The target is a MarR-family transcription regulator from Streptococcus. Its binding site lay mainly along the C-terminal helices, where nonpolar side chains are flanked by polar and charged ones, and included a patch nearer the N terminus.

Target sequence: MRGSRFKDISIKEMHTIDVIGKFPDVTPSQVSKELLVILGTVTTSLNNLERKAYIERIRSEQDRRVVHLHLTKKGRLVHRLHKRFHKAMVEKIIDGVSKEEMDVMSKGLTNLYQFLEDLK

The starting design, a 67-residue minibinder with an N-terminal loop and two helices: SPLPQPENLGSLSRKERIELLIAQTKVIIDLLYELREEAQGDPEKAQEIADAIQAMKDFLEILEDAQ

Structure prediction before any mutation:
Amino acid sequence: MRGSRFKDISIKEMHTIDVIGKFPDVTPSQVSKELLVILGTVTTSLNNLERKAYIERIRSEQDRRVVHLHLTKKGRLVHRLHKRFHKAMVEKIIDGVSKEEMDVMSKGLTNLYQFLEDLK
Amino acid sequence: SPLPQPENLGSLSRKERIELLIAQTKVIIDLLYELREEAQGDPEKAQEIADAIQAMKDFLEILEDAQ
């Protein structure tokens, strides 16, 4: 059950699985860019996930130096379960947020945007 | 990109408010990527911006799951 800790997948490894599931044929370099984490750290996560049979590496036919990442059936199952649990949890949390509270959030985002624009 | 702003916030449904928050968050993420690119000569600043991007992406996922 996703409600408890996954015994063989870390939080960082789950972020890696999510990127691979979201972006078909993603490369390790692209995962590094998407997660904003150095490639060495990504490589470690990929090695562990491949060893645990959650992902596979597919070498490009067009350029053998390029490796594409795919989720295995096991990886797709975990990705789907994680998304379902996350969505159910978020829905429970958001049900208690009023329209007025959402307007406060929008004002906060507006303030943040203005602050960031002023930094340019 | 300019930040999305509604003409009449009070008239928006709950669903429309979530859609607005999503749109605003995406614009902020794009702006943060632009700022990170400009900070490439300052590794500590670039990392602070990267952390902010990740926090905003986490918030965006929450909003998208709430639809």

All structures and effects on binding here were computed, so they are plausible estimates rather than measurements. Each variant was made from and compared with the best design so far, called the parent. Substitutions always refer to the binder.

## Variant 1

This variant combined p.Leu21Phe, p.Arg36Lys and p.Phe59Thr. In helix 1, Leu21 had rested against target Met102, Met105 and Ser106, and Arg36 had grazed target Leu36. In helix 2, Phe59 had met target Leu109. Relative to the parent, predicted binding deteriorated sharply. No reliable complex emerged, so contacts could not explain the loss.

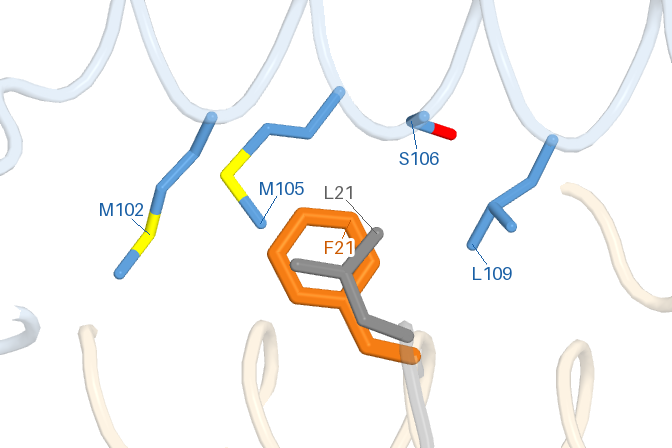
p.Leu21Phe, with the old side chain gray, the new one orange, and target Met102, Met105, Ser106 and Leu109 blue. Each close-up shows one of several predicted models, with close polar atoms joined by dashes; a bond that most other predictions lack is treated as absent in the text.

## Variant 2

Here p.Leu21Trp came with p.Arg17Gln and p.Ile62Trp. Arg17 in helix 1 had touched target Lys99 and Met102 and formed a salt bridge with Asp103; Ile62 in helix 2 had touched target Val90. Predicted affinity was maintained, and the parent was kept. Trp21 reached target Leu109, Trp62 added target Ile94, and both Gln17 and Trp21 hydrogen-bonded to target Ser106. These gains may have offset losing the salt bridge and several other contacts.

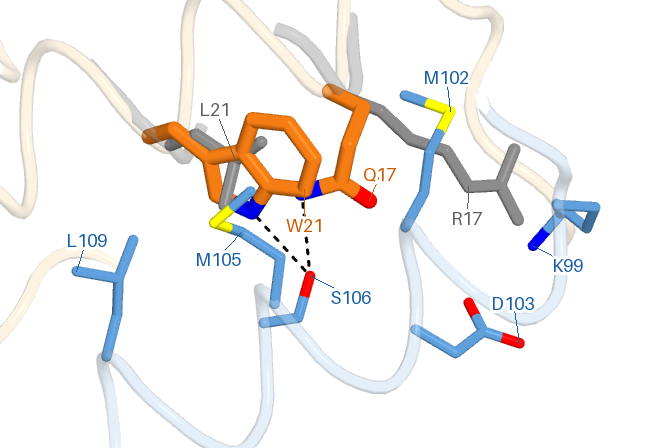
p.Leu21Trp and p.Arg17Gln beside target Met102, Asp103, Ser106 and Leu109.

## Variant 3

The substitution p.Leu3Met changed a loop residue lying against target Thr110 and Tyr113. For modelled binding it was inconsequential, and it was not retained. Met3 traded Thr110 for target Leu109, probably an even exchange.

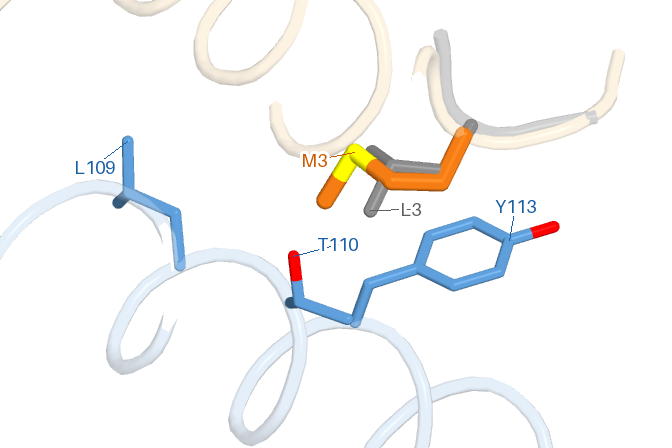
p.Leu3Met beside target Leu109, Thr110 and Tyr113.

## Variant 4

In helix 2, p.Gln54Asn shortened a side chain that had only brushed target Glu34 and Leu35. It yielded a binder predicted to be tighter, which became the parent. Asn54 hydrogen-bonded to the backbone of target Leu35, suggesting that the shorter amide was better positioned.

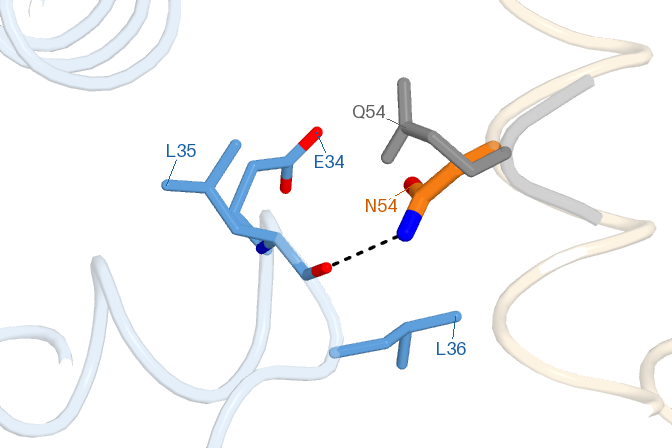
p.Gln54Asn beside target Glu34, Leu35 and Leu36.

## Variant 5

In the loop, p.Gln5Val replaced a hydrogen-bond partner of target Thr110. The variant was expected to keep the parent's affinity and was not adopted. Val5 made no lasting target contact, so that bond probably contributed little.

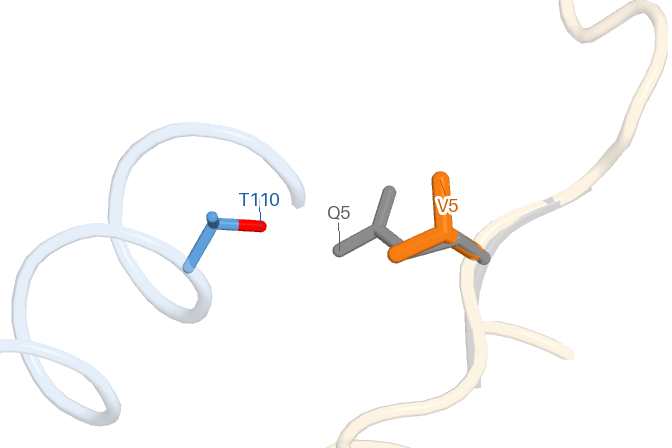
p.Gln5Val with target Thr110.

## Variant 6

In helix 1, p.Leu31Ile altered a residue touching target Tyr113, Leu116, Glu117 and Lys120. Computed binding persisted unchanged, and the parent stayed. Ile31 lost only Lys120, apparently a dispensable contact for this position.

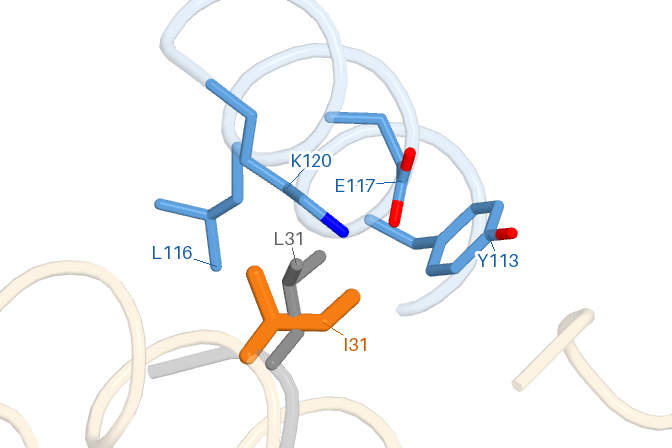
p.Leu31Ile with target Tyr113, Leu116, Glu117 and Lys120.

## Variant 7

In helix 2, p.Glu61Asn removed the charge from a residue resting on target His86. Predicted affinity was maintained, with no change of parent. Asn61 scarcely reached His86, suggesting that neither this contact nor the charge mattered much.

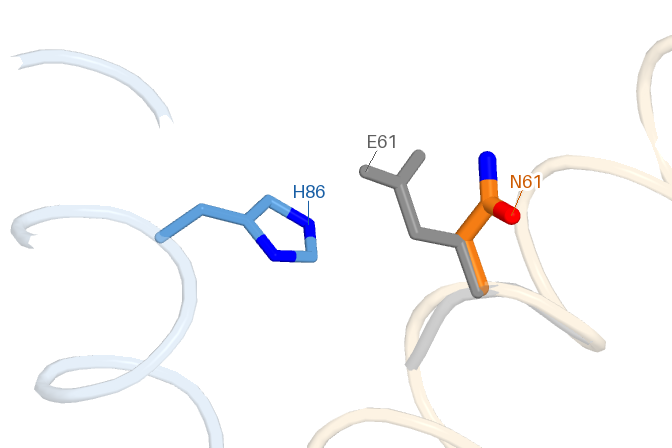
p.Glu61Asn with target His86.

## Variant 8

This variant carried p.Gln24Thr, p.Tyr33Leu and p.Phe59Val. In helix 1, Gln24 had hydrogen-bonded to target Ser106 and Tyr33 had grazed target Leu36. In this parent, Phe59 touched target Met105 and Leu109. The combination was harmful to predicted binding and was dropped. Thr24 met Leu109 but lacked the hydrogen bond, while Leu33 and Val59 had no stable target contacts. The binder's loop also lost hydrogen bonds. The smaller side chains may have left the interface underfilled.

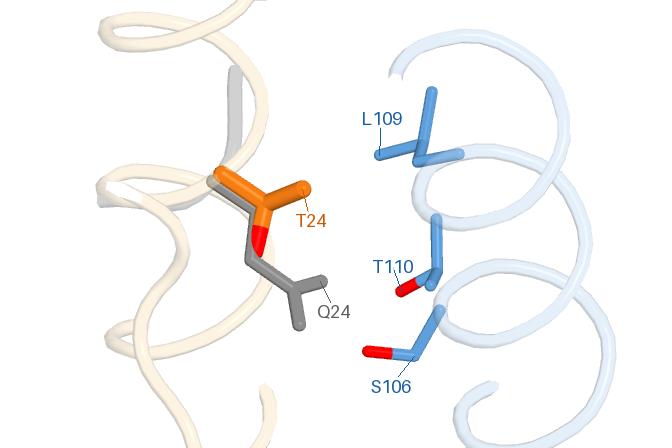
p.Gln24Thr with target Ser106, Leu109 and Thr110.

## Variant 9

Here p.Leu21Trp joined p.Leu31Val and p.Ala66Ile. Leu21 had sat against the target's Met102 patch, Leu31 against its Tyr113 patch, and Ala66, at the end of helix 2, against its Ile94. The substitutions yielded a much looser binder in the prediction and were discarded. Trp21 made the same contacts as in variant 2, Val31 lost target Glu117 and Lys120, and Ile66 added target Val90 and Glu91. Binder Gln24 lost its hydrogen bond. Since Trp21 had been tolerated earlier, shortening at 31 or crowding at 66 may have contributed, though neither was tested alone.

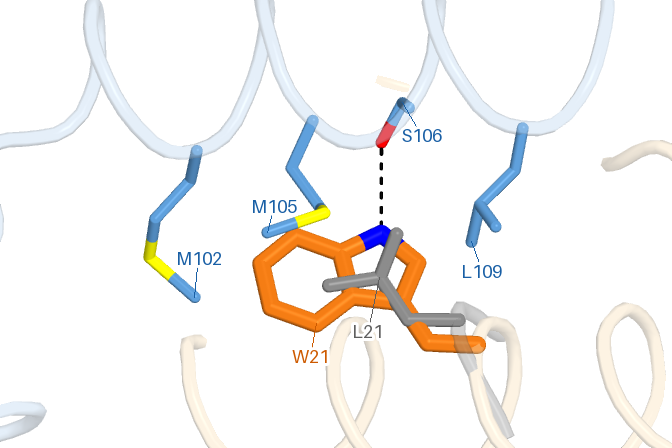
p.Leu21Trp beside target Met102, Met105, Ser106 and Leu109.

## Variant 10

This variant combined p.Leu3Met, p.Arg36Tyr and p.Phe59Leu. Leu3 had touched target Thr110 and Tyr113, Arg36 had skimmed target Leu36, and Phe59 had met target Met105 and Leu109. The set was beneficial for modelled binding, and the variant became the parent. Met3 added Leu109, Tyr36 settled against Leu36, and Leu59 kept Met105. An aromatic ring plausibly suited the target leucine better than a charged arginine did, but the gain could not be assigned to one substitution.

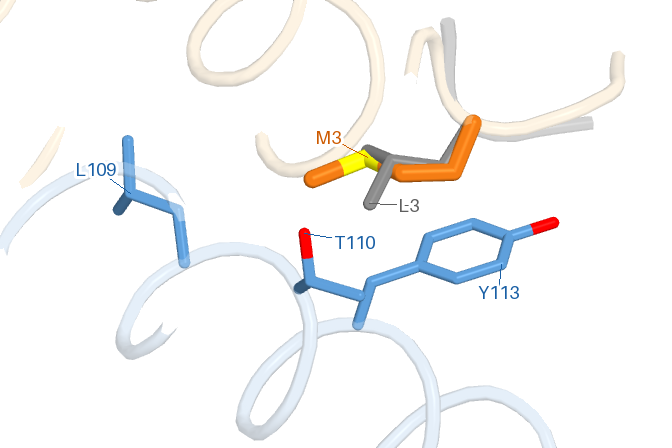
p.Leu3Met with target Leu109, Thr110 and Tyr113.

## Variant 11

In helix 1, p.Val27Ala trimmed a residue lying against target Tyr113. The variant was predicted to keep the parent's affinity and was not carried forward. Ala27 still touched Tyr113, so a methyl group apparently sufficed.

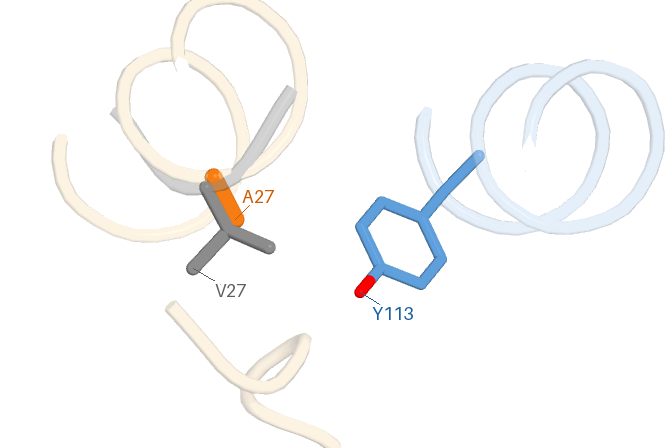
p.Val27Ala beside target Tyr113.

## Variant 12

The substitutions were p.Leu12Ala, p.Tyr33Trp and p.Ile53Glu. Leu12 in the loop had grazed target Lys99, while Tyr33 and, in helix 2, Ile53 had both rested on target Leu36. Predicted binding deteriorated greatly, and the parent was kept. All three positions retained those contacts, which left the loss unexplained. One possibility was the cost of placing a charged glutamate against a nonpolar leucine.

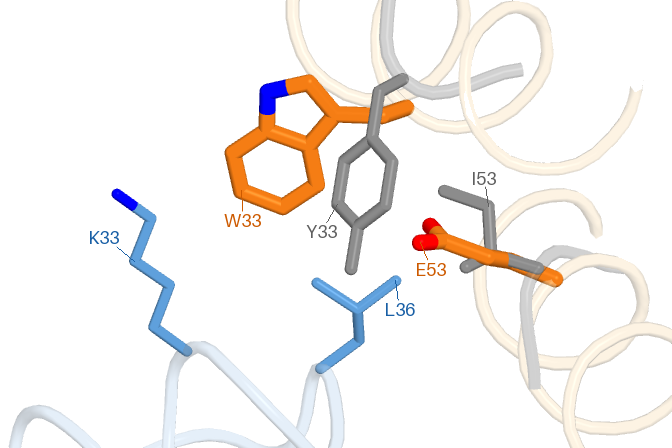
p.Tyr33Trp and p.Ile53Glu with target Lys33 and Leu36.

## Variant 13

This variant carried p.Ser1Arg, p.Arg17Asn and p.Asp65Gln. The Ser1 backbone had hydrogen-bonded to target Tyr113, and Arg17 had paired with target Asp103. Asp65 in helix 2 had hydrogen-bonded to target His86 and, through its backbone, to Lys87, while touching Val90. Computed affinity worsened markedly, and the variant was dropped. Arg1 hardly reached Tyr113, Asn17 kept only target Met102, and Gln65 kept only His86. Losing polar anchors at several places probably added up.

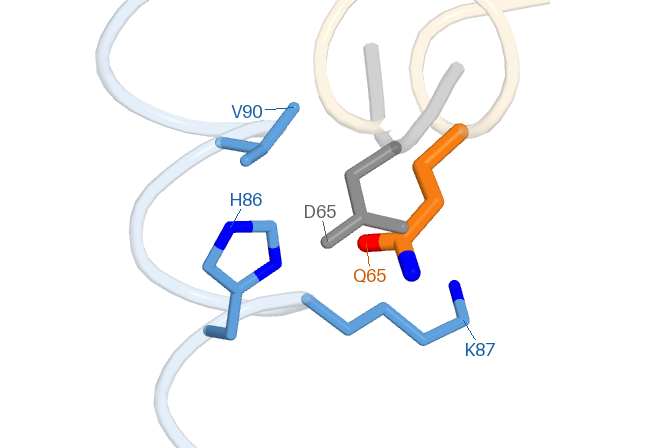
p.Asp65Gln with target His86, Lys87 and Val90.

## Variant 14

On its own, p.Leu21Tyr replaced the leucine lying against target Met102, Met105 and Ser106. It was very harmful to predicted binding and was rejected. Tyr21 kept those contacts and hydrogen-bonded to the Met102 backbone, but binder Arg14 lost its bond to the target Val97 backbone, and Arg17 lost packing against target Asp103. Tryptophan had been tolerated in variant 2, alongside other changes, so tyrosine's shape or hydroxyl seemed a likelier cause than size alone.

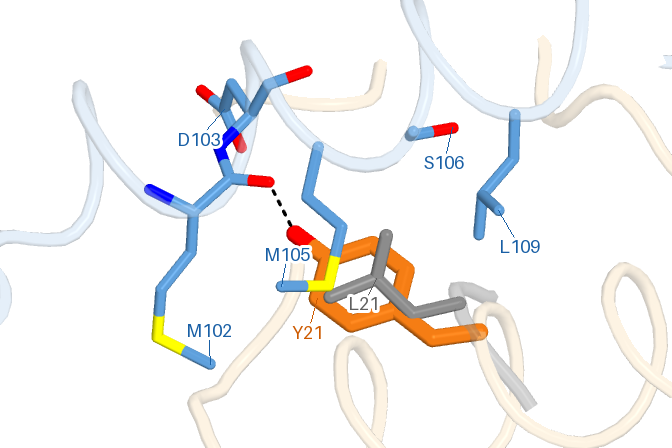
p.Leu21Tyr beside target Met102, Asp103, Met105 and Ser106.

## Variant 15

Here p.Ser1Ala, p.Met3Glu and p.Gln24Trp came together. Ser1 had bonded to target Tyr113, Met3 had covered target Leu109, Thr110 and Tyr113, and Gln24 had engaged target Ser106 and Leu109. They yielded a binder expected to be far looser, which was set aside. It could not be placed reliably on the target, so charge at 3 and bulk at 24 remained only possible causes.

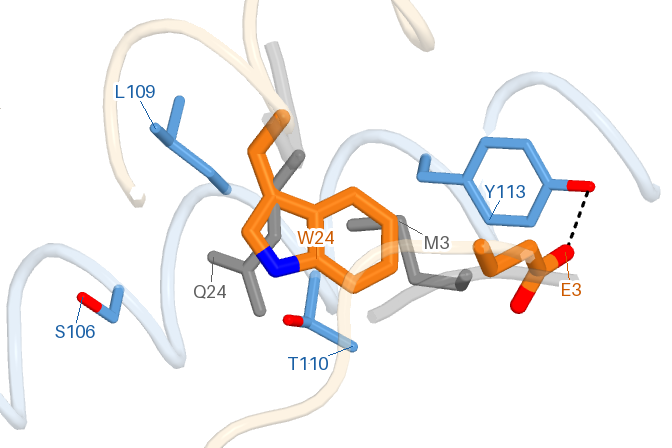
p.Gln24Trp and p.Met3Glu with target Ser106, Leu109, Thr110 and Tyr113.

## Variant 16

This variant combined p.Ser1Pro, p.Asn54Phe and p.Asp65Glu. Ser1 had hydrogen-bonded to target Tyr113, Asn54 to the target Leu35 backbone, and Asp65 to target His86 and Lys87. The variant was predicted to lose much affinity and was not kept. Pro1 only brushed Tyr113, Phe54 lay against target Leu35 and Leu36, and Glu65 touched only target Val90. Binder Lys57 also lost its bond to the target Glu34 backbone. The new packing apparently could not replace the lost hydrogen bonds.

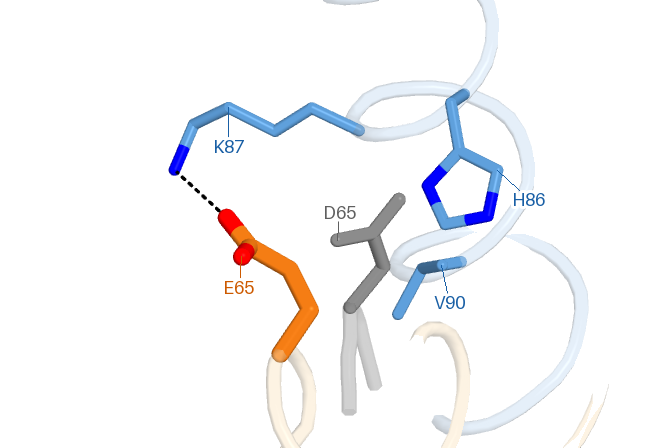
p.Asp65Glu with target His86, Lys87 and Val90.

## The resulting design

The best design was variant 10, carrying p.Leu3Met, p.Arg36Tyr, p.Gln54Asn and p.Phe59Leu. It was predicted to bind far better than the starting design, and its interface was modelled with confidence.

Final sequence: SPMPQPENLGSLSRKERIELLIAQTKVIIDLLYELYEEAQGDPEKAQEIADAINAMKDLLEILEDAQ

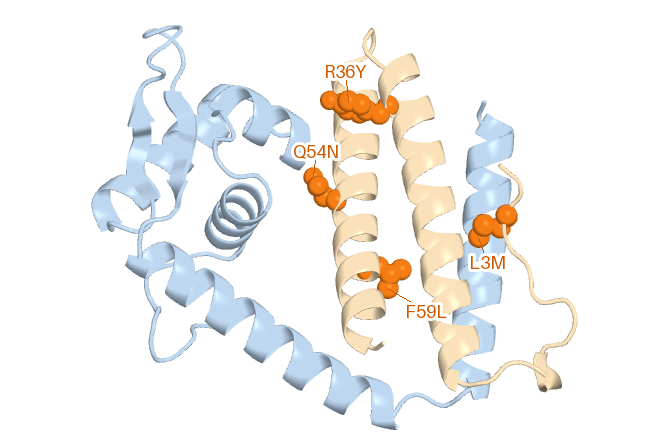
The final complex, with the target pale blue, the binder pale orange and the substituted side chains as orange spheres.

## What the predictions favored

The predictions favored a nonpolar binder face along the target helix from Met102 to Leu116, built from binder Met3, Ile18, Leu21, Ile28, Leu31, Met56 and Leu59. Binder Ile62 and Ala66 covered target Val90 and Ile94, while binder Tyr33, Tyr36, Ala50 and Ile53 surrounded target Leu36.

Around this core they favored well-placed polar groups. The clearest case was a short amide at binder position 54, the only substitution that helped alone. Binder Gln24 bonded to target Ser106, Asp65 to target His86, and Arg14 to the target backbone. Binder Arg17, Glu34 and Lys57 formed salt bridges with target Asp103, Lys120 and Glu34, respectively. Binder positions 5, 27, 31 and 61 each tolerated a modest change.

The predictions disfavored tyrosine at binder position 21. Less certainly, because these were tried only in combinations, they disfavored glutamate at 3 or 53, valine or threonine at 59, and replacing Ser1, Gln24, Asn54 or Asp65.